Substitutions in a minibinder against a bacterial DUF4325 protein

The target was a bacterial protein containing a DUF4325 domain, and the sequence used may represent just one domain of it.

Target sequence: MDIQLNKLIGDRCITAEQGQKLLAEIEPRLLAGENVTIDLTGIKTLLSLFLNNAIGPLFKHFDREQLDRLLSYANPSDSQRLTLDLILKNAEAYHRNPATKKAVDDTLARILEEMNI

The starting design was a minibinder of 67 residues: SNSLQFPEVKKGGRVFIIMINLETQDHQVVEVKDSEDSIEKLMSKADKYFIKGDYKAVVKVMKDFNN

Here is the predicted structure of the unmutated complex.
């Protein structure tokens, strides 16, 4: 399956909500074992907030090797490829390491409590 | 750094992005306007540090915490 990202989202991929829209398109197909290609042609803005919400949650179901086999990216700029690689590394670390996830989630809970006080 | 970003903590109509370092749990909390343009301005700035290697980010959307 090929997804033209600028047609699905637009040329500016910014928000968590936009990322969740891409995830909704790709996650069921990846879970079914289908190959998916995300075509980055025409994308002018590709932010970590978007990518963390589009791709990051896939690590709940896939390790890095599985995801690299099933999900590919066409036509990234050099800076987009760099951002993507860093997001994949960080999402894998967070979702696939229970100690890291717990430490981060506990810290988040403390921050939220402090903001209420 | 290895950061997570949580763009939607609503408290009295206010929205926050929370960035947490995956290794050290150091954090930043930034209030943003609840708009796409405000989020783009903030995240474009944060991603410049990300690309330079100053920090790395994984963002968890905080709608589940504020709902």
């Amino acid at each position: 399956m090929d997804i033209q990202l600028n047609k699905l989202i637009g040329d500016r991929c910014i928000t968590a909500e936009q990322g969740q829209k891409l995830l909704a398109e790709i996650e069921p197909r990846l879970l079914a074992g289908e190959n998916v290609t995300i075509d980055l042609t025409g994308i002018k803005t590709l932010l970590s907030l978007f990518l963390n919400n589009a791709i990051g949650p896939l690590f709940k179901h896939f390790d890095r090797e599985q995801l690299d086999r099933l999900l590919s990216y066409a036509n990234p700029s050099d800076s987009q490829r760099l951002t993507l690689d860093l997001i994949l590394k960080n999402a894998e670390a967070y979702h696939r390491n229970p100690a890291t996830k717990k430490a981060v989630d506990d810290t988040l809970a403390r921050i939220l409590e402090e903001m209420n006080i | 750094s290895n950061s997570l970003q949580f763009p939607e903590v609503k408290k009295g109509g206010r929205v926050f992005i929370i960035m947490i370092n995956l290794e050290t749990q150091d954090h930043q909390v930034v209030e943003v306007k609840d708009s796409e343009d405000s989020i783009e301005k903030l995240m474009s700035k944060a991603d410049k540090y990300f690309i330079k290697g100053d920090y790395k980010a994984v963002v968890k959307v905080m709608k589940d915490f504020n709902n």

The site on the target was largely helical. It included a hydrophobic stretch from V104 to L112, a neighboring surface running from S79 to Y94, and patches around R12 and S48. All structures and changes in binding came from computation, and none was measured. Each candidate carried one substitution in the binder and was compared with the working design, the best one up to that point.

1. L22K appeared to impair predicted binding severely. In a binder loop, L22 had rested against target N90, Y94 and T100, whereas the lysine variant could not be placed on the target with confidence. A charged side chain probably suited this partly aromatic surface poorly, though without a reliable pose that remained an inference. Leucine stayed.

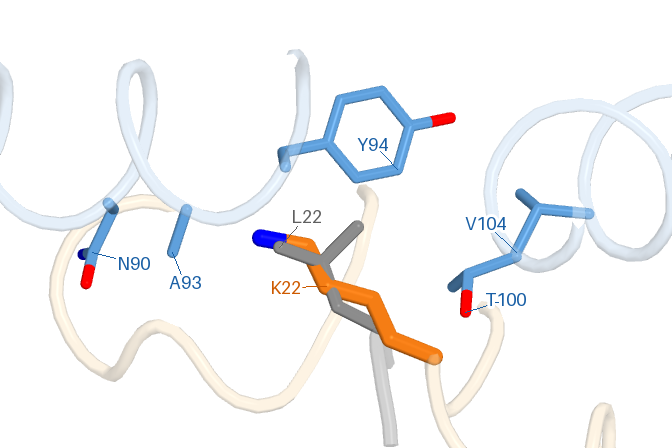
L22K near target N90, Y94 and T100, with the old side chain in gray, the new one in orange and target residues in blue. These views use one predicted model apiece and draw its polar contacts as dashes; the text goes by what most predictions agree on, which may be fewer bonds.

2. Set against the working design, the I20F variant was predicted to bind more weakly. On the binder's second strand, I20 had touched target V104, T107, L108 and I111. Phenylalanine lost I111, the pose moved, and binder L22 came away from target Y94. The ring was probably too bulky here and was not kept.

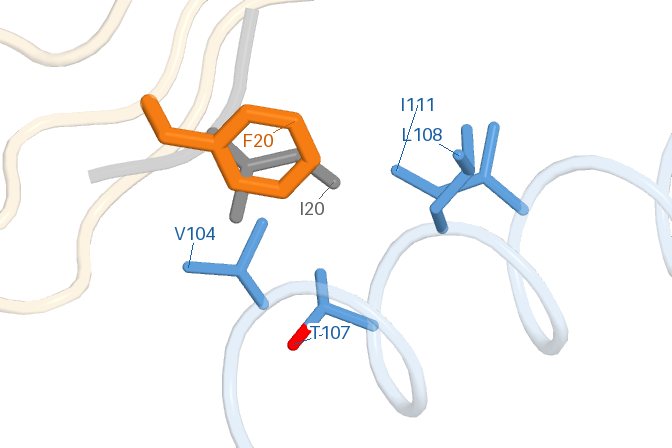
I20F with target V104, T107, L108 and I111.

3. Once I51Q was in the sequence, predicted affinity was much higher. I51, in the binder's first helix, had only grazed target L82 and T83. In an adjusted pose, glutamine hydrogen-bonded to target T83 and to the backbone and side chain of S79, while leaning on L86. Its amide apparently satisfied polar groups that isoleucine could not. This became the working design.

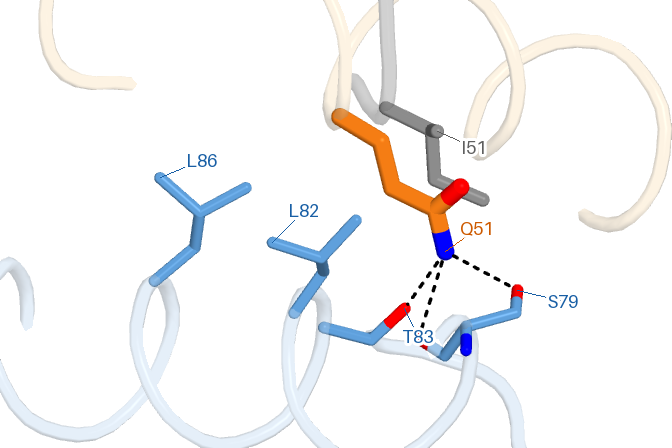
I51Q with target S79, L82, T83 and L86.

4. After I17S, the computed affinity was far lower. Binder I17, on the second strand, had packed against target L49, which serine hardly reached. The small polar side chain probably left that leucine poorly covered and may also have weakened the binder's core. Isoleucine was retained.

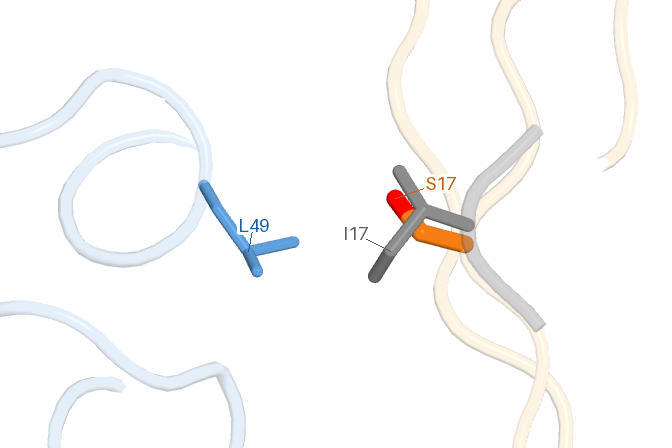
I17S beside target L49.

5. The H27Y variant was predicted to engage the target more strongly than the working design did. On the binder's third strand, histidine had contacted target I111. Tyrosine held that contact and added T107, so the larger ring plausibly covered more of the helix. Elsewhere, binder N2 gained a backbone hydrogen bond to target N90. H27Y was carried forward alongside I51Q.

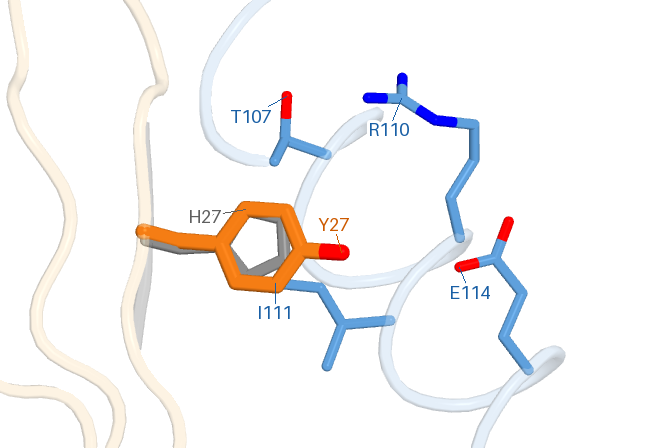
H27Y with target T107, R110, I111 and E114.

6. F50Y appeared to weaken modelled binding. In the binder's first helix, F50 had lain against target S48 and L86. Tyrosine kept L86, gave up S48 and hydrogen-bonded to target N90, while binder N2 lost its bond to that same residue. New polar contacts, including some from binder S3 and E40, seemingly did not repay the rearrangement. Phenylalanine stayed.

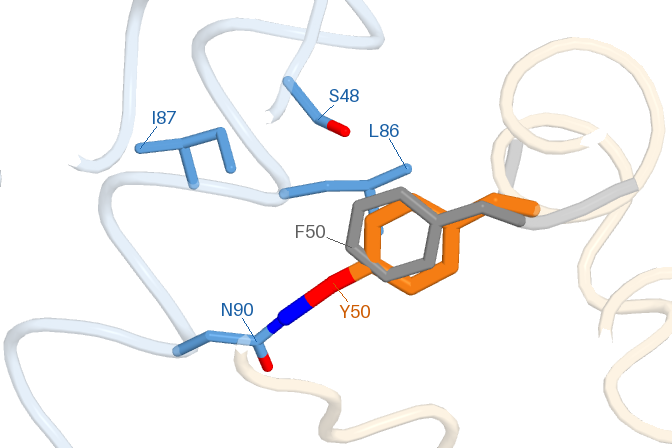
F50Y with target S48, L86, I87 and N90.

7. The S3P variant was expected to bind far more weakly than the working design. Near the binder's N terminus, serine had only brushed target N90, and proline only brushed Y94. However, the pose shifted, binder N2 and L4 lost their backbone hydrogen bonds to target N90, and binder Q5 left target Y94. Proline restricts the backbone, which may have pulled this segment out of position. It was discarded.

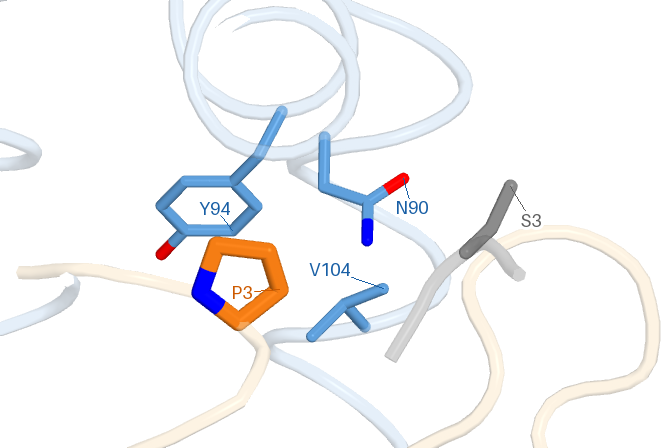
S3P with target N90, Y94 and V104, the old binder laid onto the new pose.

8. With F6N in place, predicted affinity dropped sharply. F6, on the binder's first strand, had made only glancing contact with target S48 and L49, and asparagine made no lasting contact. The binder moved and again lost its N-terminal links to target N90 and Y94. The direct contacts hardly explained so large a loss, but the ring may have supported the strand. F6 remained.

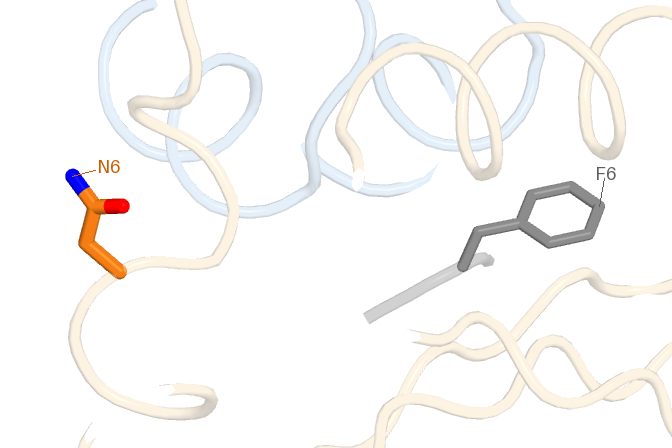
F6N, with the old binder laid onto the new pose and no target residue close enough to draw.

9. After D47N, modelled affinity was much lower. From the binder's first helix, D47 had hydrogen-bonded to the backbone and side chain of target S48. Asparagine bonded to target T83 instead, and the shifted pose separated binder I18 from target L108. A carboxylate accepts hydrogen bonds more strongly than the similarly sized amide, which probably made it the better anchor. Aspartate was kept.

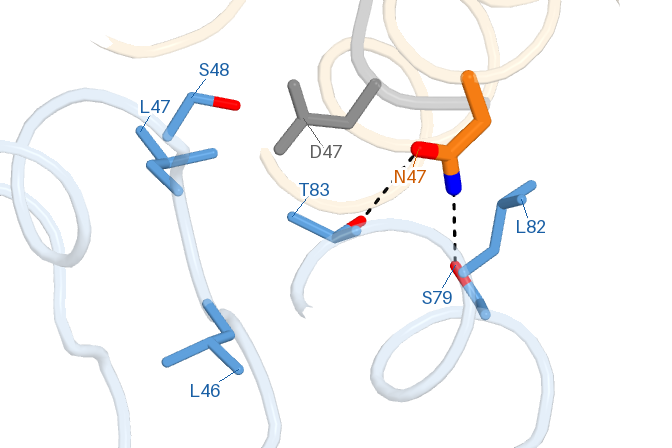
D47N with target L47, S48, S79 and T83.

10. The V9L variant engaged the target much less strongly in the prediction than the working design did. V9, on the binder's first strand, had packed against target L112. Leucine, although longer, found no stable contact, and the binder shifted and lost its N-terminal hold on target N90 and Y94. Valine's compact, branched shape may have suited both the strand and the available space. It stayed.

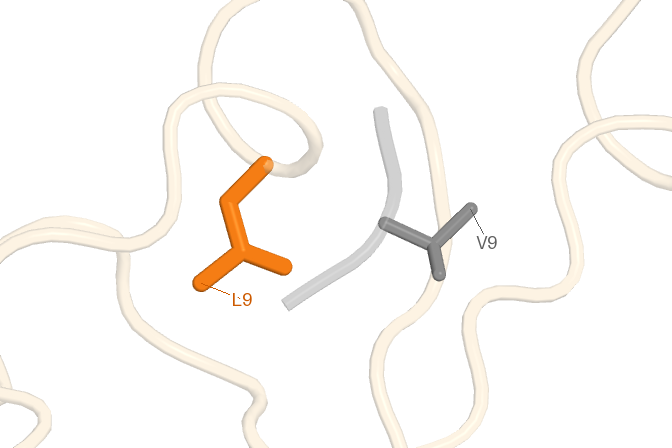
V9L, with the old binder laid onto the new pose and no target residue near enough to show.

11. I20A appeared to damage predicted binding badly. In the working design, binder I20 touched target V104 and T107, whereas alanine had no persistent partner. Binder N2 and L22 also lost contact with target N90. Together with I20F, this suggested that the position needed enough hydrophobic bulk to reach the helix without crowding it. The substitution was dropped.

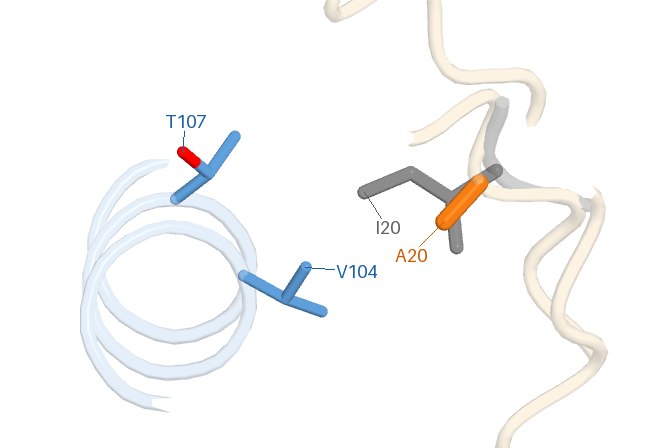
I20A with target V104 and T107.

12. Compared with the working design, the F16W variant was computed to bind far more weakly. On the binder's second strand, F16 had contacted target M115 and I117. Tryptophan retained only M115, and the pose changed, breaking the binder's N-terminal contacts with target N90 and Y94. The larger ring probably could not settle beside the target's tail, and phenylalanine stayed.

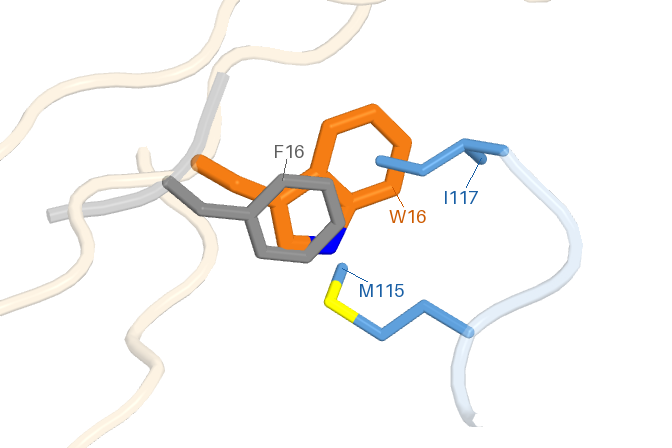
F16W with target M115 and I117.

13. Once P7Y was introduced, expected affinity was higher. Proline and tyrosine both packed against target L108 from the binder's first strand, so the contact changes lay elsewhere. Binder E8, I20 and L22 picked up target L49, I111 and V104 respectively, although binder Y27 lost target T107 and binder E36 lost target I14. Either the added ring or the freer backbone may have seated the sheet better. P7Y joined the working design.

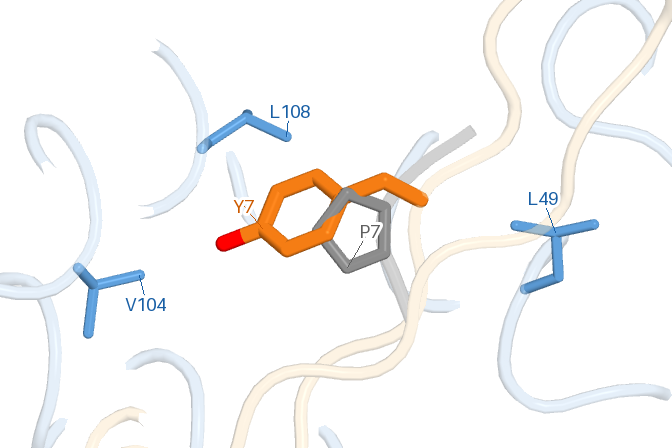
P7Y with target L49, V104 and L108.

14. After E36Q, predicted affinity was about the same. In the binder's first helix, E36 had formed a salt bridge with target R12 and a hydrogen bond with target Q18. Glutamine simply rested on target T15. Binder D37 and E40 also lay near that arginine, which may have made this charge dispensable. The working design was unchanged.

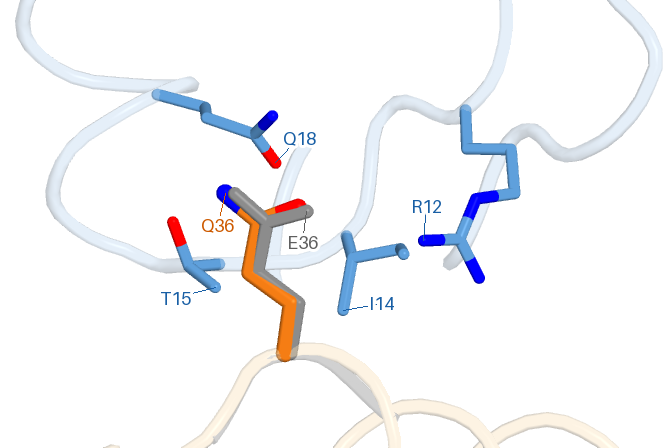
E36Q with target R12, I14, T15 and Q18.

15. The K11R variant was predicted to engage the target about as strongly as the working design did. On the binder's first strand, either side chain packed against target I117. Both are long and positively charged, and arginine's head group found no new partner. Lysine was retained.

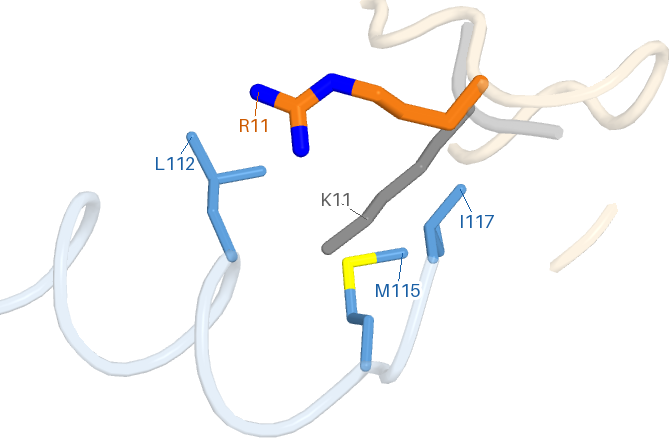
K11R with target L112, M115 and I117.

16. E40D appeared to have little effect on computed binding. E40, in the binder's first helix, had formed a salt bridge with target R12, hydrogen-bonded to T45 and packed against I14, T45 and L47. The shorter aspartate kept only R12 and I14, and binder E36 lost its own bridge to the arginine. The lost contacts seemingly contributed little, and E40D was not adopted.

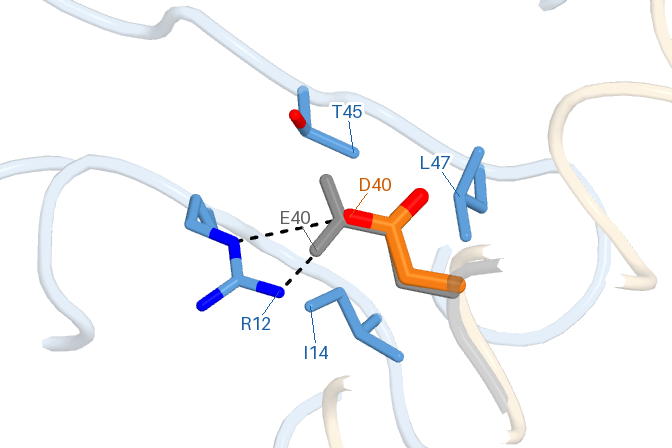
E40D with target R12, I14, T45 and L47.

17. The E40K variant and the working design were predicted to bind about equally. Lysine gave up the salt bridge to target R12 and the hydrogen bond to T45, yet still lay against target R12, I14 and T45. Since both shortening and charge reversal were tolerated, this position was probably exposed enough to accommodate different polar side chains. Glutamate stayed.

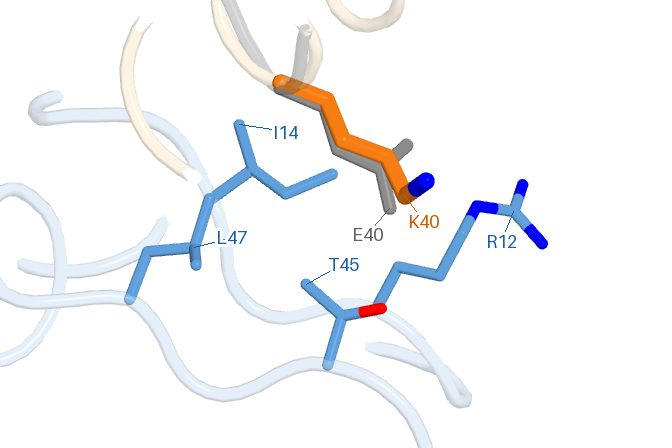
E40K with target R12, I14, T45 and L47.

The best design overall was P7Y/H27Y/I51Q. It had a confidently modelled interface and was predicted to bind far better than the starting design.

Final sequence: SNSLQFYEVKKGGRVFIIMINLETQDYQVVEVKDSEDSIEKLMSKADKYFQKGDYKAVVKVMKDFNN

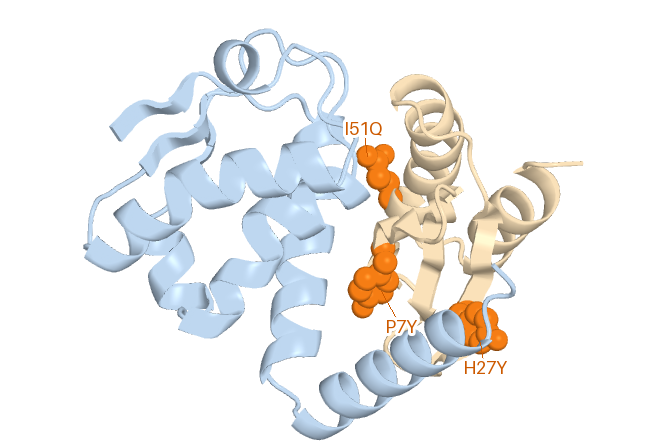
The final complex, with the target in pale blue, the binder in pale orange and the side chains that differ from the start as orange spheres.

For this target, the predictions favored closely fitted hydrophobic side chains along the surface from V104 to I117. On the binder, that meant valine at 9, phenylalanine at 16, isoleucine at 20 and tyrosine at 7 and 27. They also favored binder I17 against target L49, L22 against target Y94, F50 against target L86, and the ring of F6 despite its slight contact. The polar anchors they preferred were binder D47 at target S48 and binder Q51 at target S79 and T83. Binder positions 11, 36 and 40 accepted the substitutions tried without a predicted gain.

The predictions argued against enlarging binder positions 9, 16 and 20, shrinking 20, making 6, 17, 22 or 50 more polar, neutralizing D47, or placing proline at 3. Several variants with much weaker predicted binding lost the backbone hydrogen bonds between the binder's N terminus and target N90, so the models favored designs that left that segment in place.